User: The target is a DUF309 domain-containing protein from Prochlorococcus.

Target sequence: MGDEEIKKSFEENFLNALNLFNDQKWYEAHDAFEDIWNTLDGDERQIVQGIIQVSVSQFHLSKGNLNGATILMGEGLGRIKNRTYINLGIDLESFCKCLEDLLRKLQYKEDLNENDKPYLVRRVKNEF

Starting minibinder sequence: DPNMTRAERINARIRRLKEEAKAAGRYEEADIYDQAVFALDEIPDDDEEGLRRLEEKVDRLEQ

The predicted pose of the binder on its target:
């Protein structure tokens, strides 16, 4: 399998994991991103670990485990927030802002609604 | 396996335990093993004491 095929496979796997995450299939997203994490190193591996931890945080939240959700959200955000310049084809800056607001609400036990669900926004490749 | 490094043996063991927990529907236990994999990833290959401490934690978790 050549470099072009490996790169294409990675992009397809990443898109699949992103779609699972955005569909709030938290544990399936965890599994899909874990497979991607196994293939990465450096800052990209750290970012994907953070995304995994956010996904598991949401899974725990869905089961009523507020304390576990809060700890994992904080750890996941910490993995990403100083790495937002890394190009993984997603808007990490907007993601971190969403996570910061969500973490604050978890820490202060504020009410959550559908607008508080984390979402990965794809960067559109610019033809111009 | 006598050809695996200590880190590789620990990783293989944790991943097996995670998969067993997932298959049994014990997702909180599987998450604990996830955290162990992430902790292992942060231990340098030559940090024998760090590897030993993690392995002891996994031993206690399996019981």
């Amino acid at each position: 399998m050549g470099d072009e095929e490996i790169k294409k496979s990675f992009e397809e796997n990443f898109l699949n994991a992103l779609n699972l995450f955005n569909d709030q299939k938290w544990y399936e997203a965890h599994d899909a991103f874990e497979d991607i994490w196994n293939t990465l190193d450096g800052d990209e591996r750290q970012i994907v670990q953070g995304i995994i931890q956010v996904s598991v945080s949401q899974f725990h939240l869905s089961k009523g485990n507020l304390n576990g959700a809060t700890i994992l959200m904080g750890e996941g955000l910490g993995r990403i927030k100083n790495r937002t310049y890394i190009n993984l084809g997603i808007d990490l800056e907007s993601f971190c802002k969403c996570l910061e607001d969500l973490l604050r609400k978890l820490q202060y036990k504020e009410d959550l609604n559908e607008n508080d669900k984390p979402y990965l926004v794809r960067r559109v490749k610019n033809e111009f | 396996d006598p050809n695996m490094t200590r880190a590789e043996r620990i990783n293989a063991r944790i991943r097996r335990l995670k998969e067993e927990a997932k298959a049994a529907g014990r997702y909180e236990e599987a998450d604990i093993y996830d955290q162990a994999v992430f902790a292992l990833d942060e231990i340098p290959d030559d940090d024998e004491e760090g590897l030993r401490r993690l392995e002891e934690k996994v031993d206690r978790l399996e019981q």

Expert: Every structure and binding outcome here is computed rather than measured.

User: What is the predicted effect on complex formation of aspartate in place of the binder's Glu42?

Expert: Complex formation is predicted to be favoured. Both side chains form a salt bridge from binder helix 2 to the target's Arg79. The shorter one may hold that pairing with less flexibility, though the contacts alone don't explain the gain. This candidate becomes the incumbent, the design on which further changes are made.

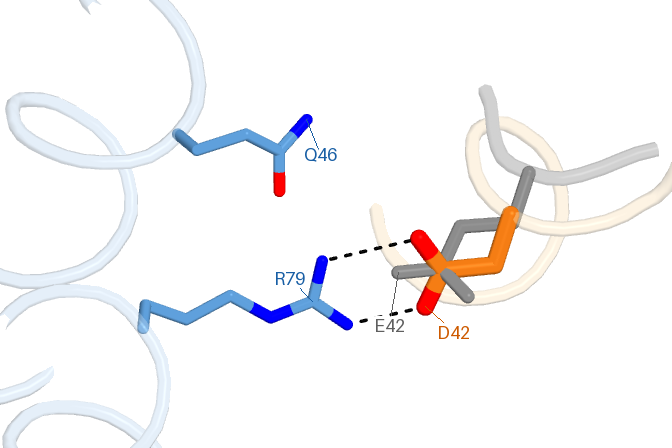
Aspartate in place of binder Glu42 near target Gln46 and Arg79, with the old side chain gray, the new one orange and target residues blue. These views use one predicted model apiece and draw its polar contacts as dashes; the description keeps to bonds found in a majority of the models.

User: Are methionine in place of Lys22 and isoleucine in place of Val37 tolerated without loss of predicted affinity?

Expert: No, predicted affinity falls sharply. In the incumbent, Lys22 on helix 1 lies against the target's Tyr27 and pairs with its Asp31, while Val37 on helix 2 meets target Trp37. The candidate has no reliable docked arrangement, so its contacts can't be read and neither change can be singled out. The incumbent stays.

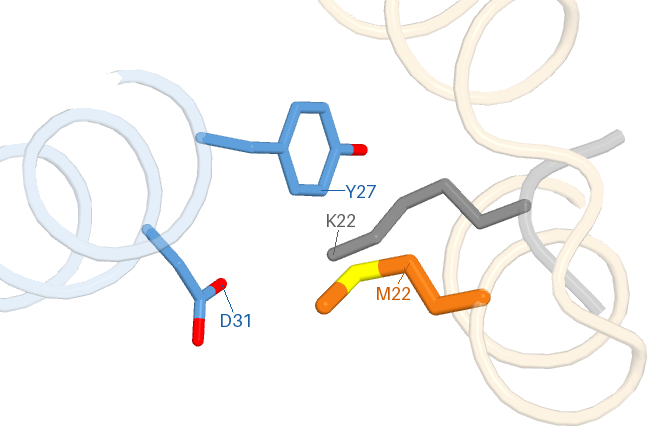
Methionine in place of binder Lys22, beside target Tyr27 and Asp31.

User: Does isoleucine in place of both the binder's Asp31 and Val37 disrupt association?

Expert: No, association is predicted to be promoted. On binder helix 2, Asp31 touches target Val56 and hydrogen-bonds to target His60; Ile31 instead nestles against the target's Tyr27, Val56 and Phe59, a patch that plausibly prefers a hydrophobic partner. Ile37 keeps the contact with target Trp37. Binder Lys18 gains a salt bridge to target Asp31 and binder Glu28 reaches target Phe59, while the binder's Lys22, Tyr27 and Asp34 lose some packing. Both isoleucines carry forward, their separate contributions unknown.

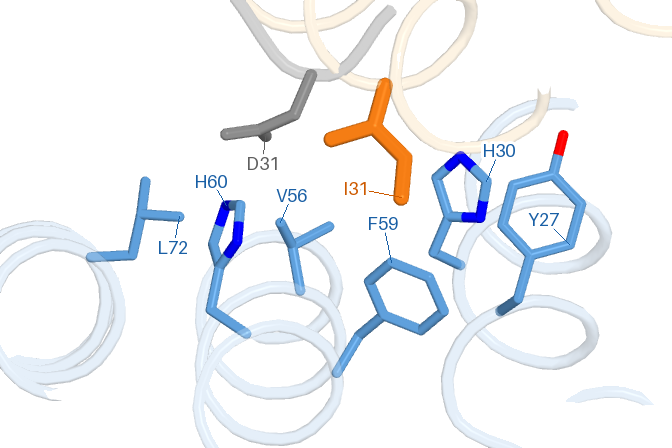
Isoleucine in place of binder Asp31, among target Tyr27, Val56, Phe59 and His60.

User: I'm considering a candidate with lysine in place of the binder's Tyr27 and valine in place of Phe38. Is it expected to bind better or worse than the incumbent?

Expert: Far worse; predicted binding drops steeply. Both sites are on helix 2. Lysine preserves the contact with the target's own Tyr27, but where Phe38 spans target Trp37, Gln49 and Ile52, valine reaches only Gln49. That lost packing is a likely cause, although the paired changes leave it unproven. Neither is kept.

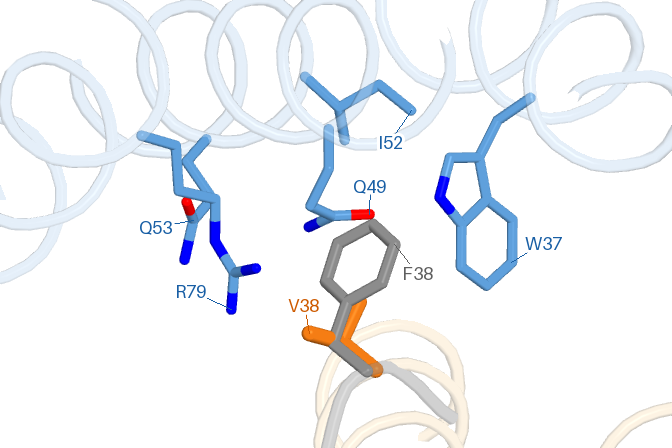
Valine in place of binder Phe38, facing target Trp37, Gln49, Ile52 and Gln53.

User: Predict how phenylalanine in place of Lys22 affects complex formation.

Expert: Complex formation is predicted to be disfavoured. The lysine's salt bridge to target Asp31 gives way to a ring resting on target Tyr27. Nonpolar packing alone apparently doesn't repay the loss of a polar interaction here, and the incumbent stands.

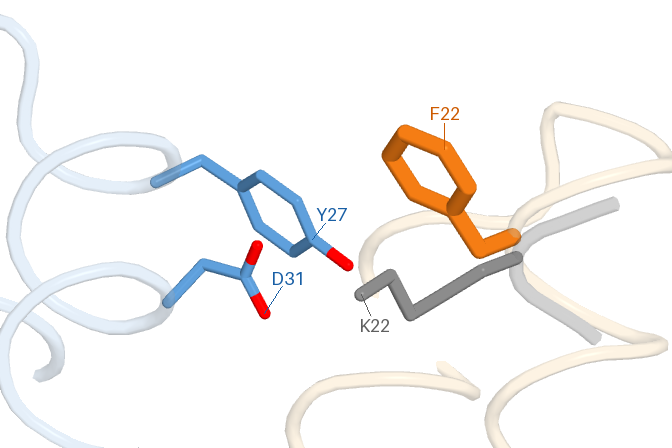
Phenylalanine in place of binder Lys22, near target Tyr27 and Asp31.

User: Does modelled affinity survive asparagine in place of Gln35 together with histidine in place of Asp41?

Expert: No, much of the modelled affinity is lost. On helix 2, Gln35 only grazes target His60 and Leu72, whereas Asp41 lies against target Trp37 and pairs with target Arg45. Removing that negative charge could be costly, but the candidate's placement is too uncertain to show which change matters. Both are dropped.

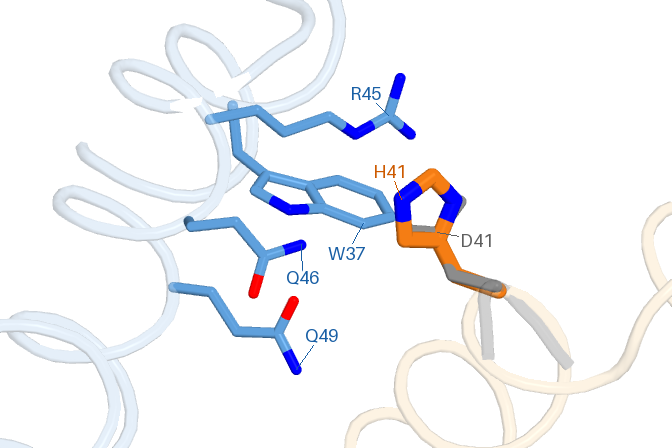
Histidine in place of binder Asp41, with target Trp37, Arg45, Gln46 and Gln49.

User: Do glutamine in place of Lys18 and histidine in place of Ile37 disrupt association?

Expert: Yes, association is predicted to be disrupted. From helix 1, Lys18 forms salt bridges with the target's Asp31 and Glu34; neutral glutamine offers just a hydrogen bond to Glu34. Histidine still touches target Trp37, though it is more polar than isoleucine. Either lost charge pairing or poorer hydrophobic packing could be responsible, and the incumbent remains.

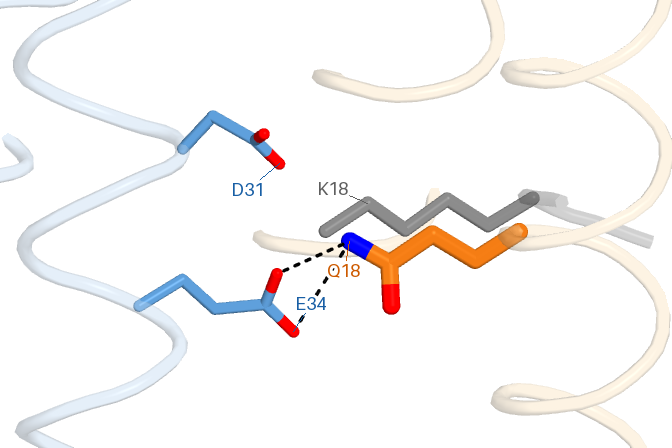
Glutamine in place of binder Lys18, opposite target Asp31 and Glu34.

User: Suppose I order leucine in place of the binder's Glu28 with arginine in place of Asp34. Should I expect better or worse binding?

Expert: Much worse, by prediction. On helix 2, leucine maintains the glutamate's contact with target Phe59. Arginine gives up the aspartate's hydrogen bond to target His30, but replaces a like-charge encounter with target Glu34 by a salt bridge, and binder Arg15 pairs with Glu34 too. Those contacts look attractive and don't explain the fall. Neither change is adopted.

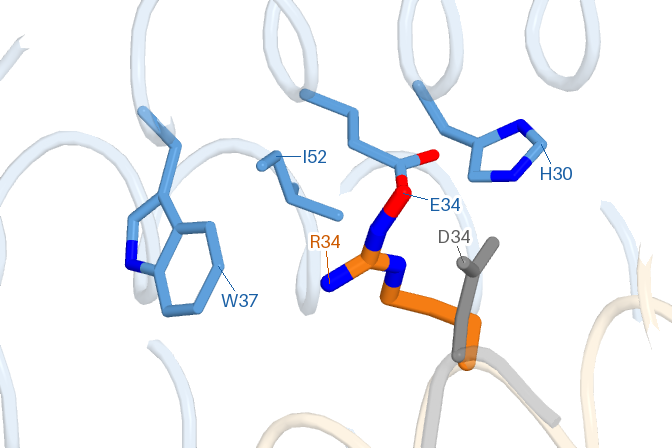
Arginine in place of binder Asp34, near target His30, Glu34, Trp37 and Ile52.

User: What happens to complex formation with asparagine in place of the binder's Glu28?

Expert: It is predicted to be disfavoured. Glutamate rests against target Phe59, probably through the methylene groups of its side chain. Asparagine is one carbon shorter and hardly reaches the ring, which suggests that this packing matters. Glu28 stays.

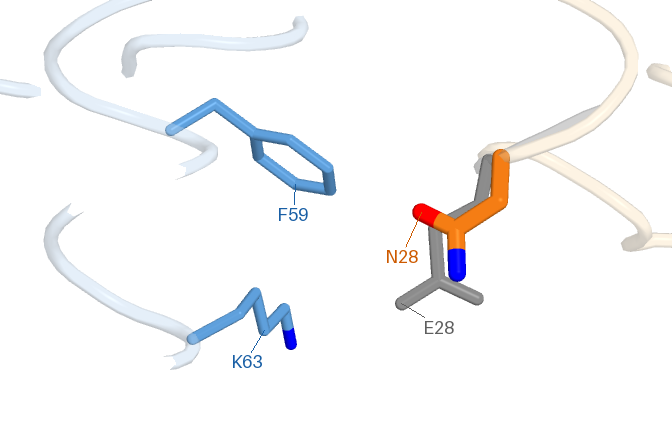
Asparagine in place of binder Glu28, beside target Phe59 and Lys63.

User: Is histidine in place of Lys22 tolerated without loss of computed affinity?

Expert: Yes, and computed affinity even improves. The salt bridge to target Asp31 goes, but histidine both lies against target Tyr27 and hydrogen-bonds to it. Phenylalanine supplies only the packing, so a ring that can also make a polar contact seems to be what suits this spot. His22 joins the incumbent.

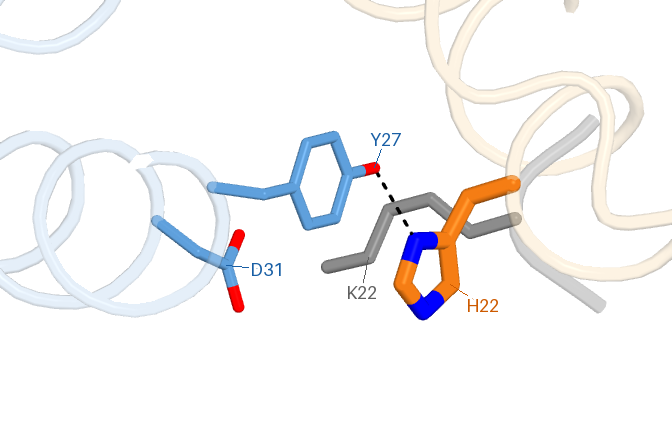
Histidine in place of binder Lys22, with target Tyr27 and Asp31.

User: Does lysine in place of Asp34 disrupt the binder's association with the target?

Expert: Yes, predicted association is severely disrupted. Like arginine, lysine loses the hydrogen bond to target His30 and pairs with target Glu34, as binder Arg15 again does. This time the change stands alone, so the cost belongs to position 34. The contacts give no clear cause; perhaps a long, positive side chain fits poorly despite its salt bridge. The incumbent is unchanged.

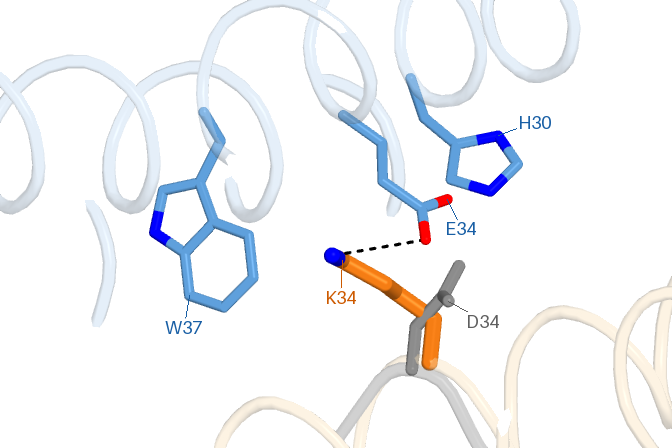
Lysine in place of binder Asp34, near target His30, Glu34 and Trp37.

User: I'm weighing valine in place of Phe38 by itself. Is predicted binding better or worse than the incumbent's?

Expert: Worse; predicted binding drops a long way. Phenylalanine contacts the target's Trp37, Gln49, Ile52 and Gln53, while valine retains only Gln49. New packing of binder Ala30 on target Tyr27 and binder Asp34 on target His30 doesn't compensate. Valine appears too small to cover this surface, and Phe38 is retained.

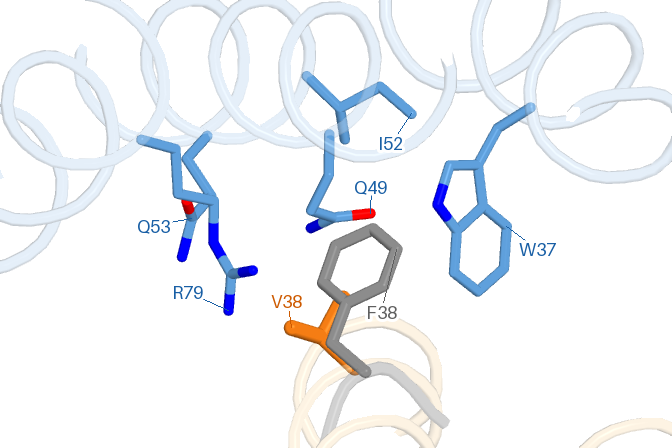
Valine in place of binder Phe38, among target Trp37, Gln49, Ile52, Gln53 and Arg79.

User: Predict the outcome for complex formation of serine in place of the binder's Glu28.

Expert: Complex formation is predicted to be strongly disfavoured. Serine all but loses the glutamate's contact with target Phe59, as asparagine does. Both results fit a need for enough side chain to reach that ring, though both changes also remove a negative charge. The incumbent keeps Glu28.

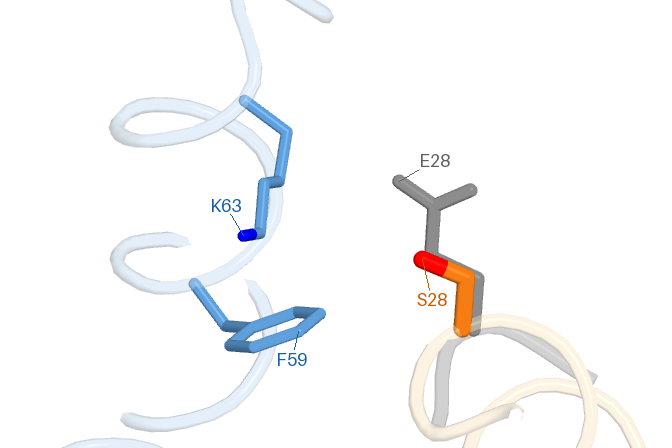
Serine in place of binder Glu28, near target Phe59 and Lys63.

User: Are lysine in place of Arg15 and phenylalanine in place of Asp41 tolerated without loss of predicted affinity?

Expert: No, the predicted loss of affinity is large. In the incumbent, Arg15 on helix 1 hydrogen-bonds to target Asn38, and Asp41 meets target Trp37 while pairing with target Arg45. The candidate settles into no trustworthy position on the target. It shares the loss of Asp41 with the His41 candidate, which hints that the salt bridge matters, but each carries a second change. The incumbent holds.

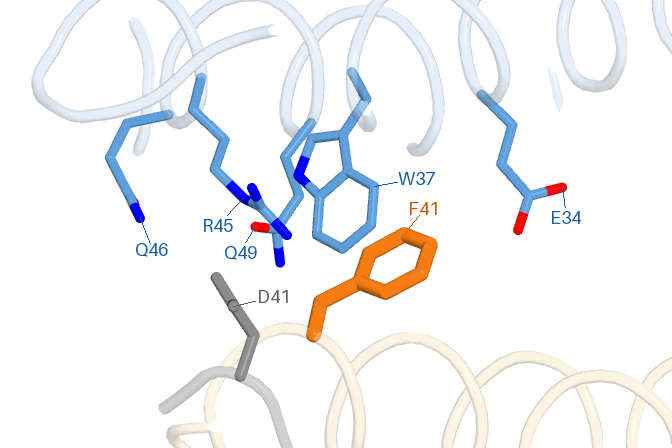
Phenylalanine in place of binder Asp41, with target Glu34, Trp37, Arg45 and Gln49.

User: Does lysine in place of the binder's Tyr27, on its own, disrupt association?

Expert: No, association is predicted to be promoted. The tyrosine touches only target Tyr27, whereas lysine also reaches target Phe59, plausibly by laying its flexible carbon chain along the rings. This points to Val38 as the liability in the earlier pairing, although the incumbent has since acquired His22. Lys27 carries forward.

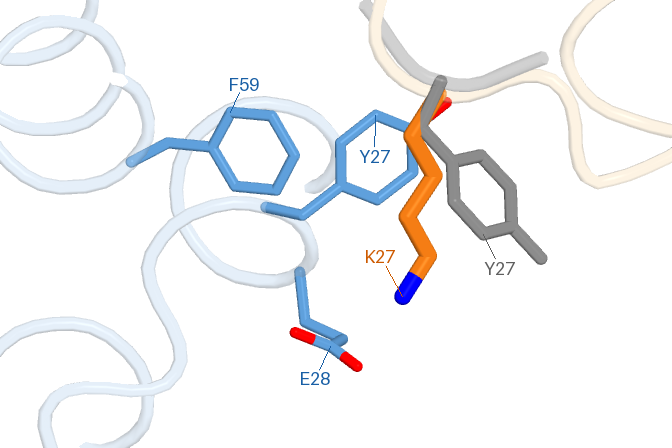
Lysine in place of binder Tyr27, beside the target's Tyr27, Glu28 and Phe59.

User: I'm deciding whether to order alanine in place of Asp34 with leucine in place of Gln35. Is that expected to bind better or worse than the incumbent?

Expert: Better; predicted binding improves. Alanine only brushes target His30 and Glu34, giving up a hydrogen bond but removing a negative charge next to that glutamate. Where Gln35 skims target Leu72, leucine sits against both Leu72 and target Val56, hydrophobic neighbours that should suit it. Binder Lys18 adds a hydrogen bond to target His30 and contact with target Glu34, and binder Ile31 now touches that histidine too. Relieved repulsion and added packing may each help, and both changes enter the incumbent.

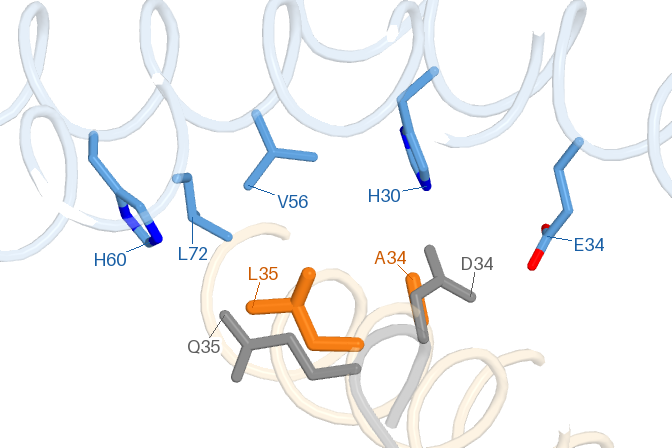
Leucine in place of binder Gln35 and alanine in place of binder Asp34, with target His30, Glu34, Val56, His60 and Leu72.

User: How are tyrosine in place of the binder's Glu28 and asparagine in place of Phe38 predicted to affect complex formation?

Expert: It is predicted to be heavily disfavoured. The incumbent's Glu28 rests on target Phe59, and its Phe38 covers target Trp37, Gln49, Ile52 and Gln53. The candidate's modelled complex is too uncertain for comparison. Losing the Phe38 ring is a reasonable suspect given the valine result, but the tyrosine's part is unknown. Neither change is kept.

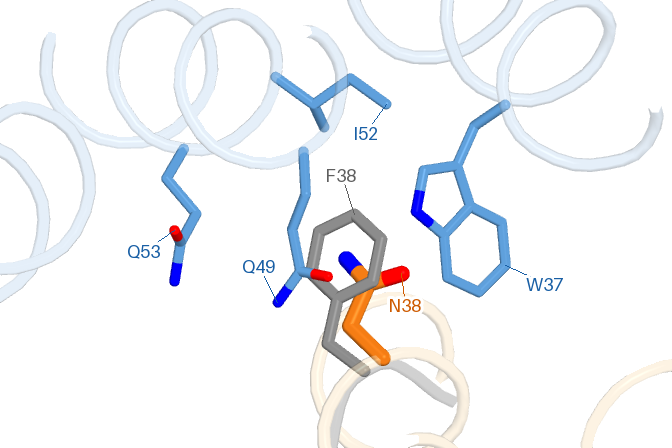
Asparagine in place of binder Phe38, laid onto the earlier design's pose beside target Trp37, Gln49, Ile52 and Gln53.

User: Is leucine in place of Met4 tolerated without loss of modelled affinity?

Expert: Yes, it is tolerated, with modelled affinity about the same. Position 4 lies in a binder loop, and neither side chain makes lasting contact with the target, which probably explains the indifference. The incumbent retains Met4.

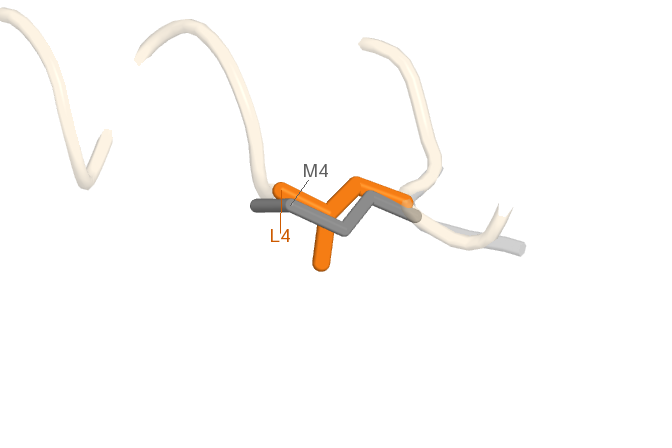
Leucine in place of binder Met4, with no target residue close enough to be drawn.

User: Which design is best overall?

Expert: It is the incumbent formed by adding Ala34 and Leu35, which also carries His22, Lys27, Ile31, Ile37 and Asp42. It is predicted to bind far better than the starting design, with a confidently modelled interface.

Final minibinder sequence: DPNMTRAERINARIRRLKEEAHAAGRKEEAIIYALAIFALDDIPDDDEEGLRRLEEKVDRLEQ

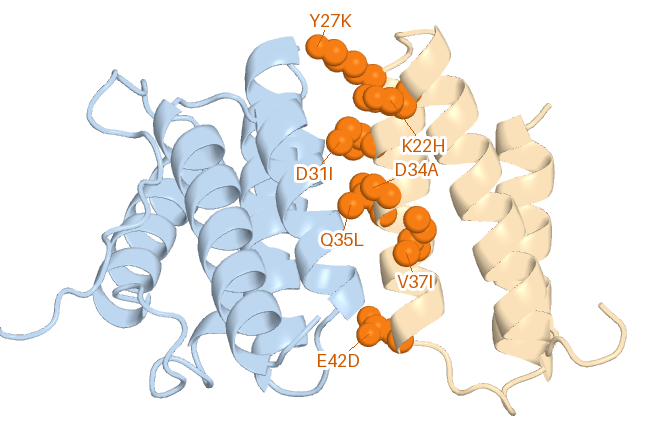
The whole final complex, with the target pale blue, the binder pale orange and the side chains that differ from the start as orange spheres.

User: What does this target want from a binder?

Expert: The predictions favour a hydrophobic face on binder helix 2. Phe38 supplies a large ring against the target's Trp37, Gln49, Ile52 and Gln53, with Ile37 also on that tryptophan. Ile31 and Leu35 between them cover target Tyr27, His30, Val56, Phe59 and Leu72, though none of these three aliphatic residues is tested alone. Beside them, the binder's Lys27 and Glu28 are long enough to reach target Phe59.

Around that face, the predictions favour matched polar partners. Binder Asp41 and Asp42 pair with target Arg45 and Arg79, respectively. On helix 1, Lys18 pairs with target Asp31 and Glu34, Arg15 hydrogen-bonds to target Asn38, and His22 offers target Tyr27 both a ring and a hydrogen bond. Small, neutral alanine at binder position 34 does well alongside Leu35.

The predictions argue against shrinking Phe38, a short polar residue at binder position 28, a purely nonpolar one at 22, and a long positive one at 34, even though it gains a salt bridge. Removing the charge of the binder's Lys18 or Asp41 also looks risky, although that evidence comes only from paired changes.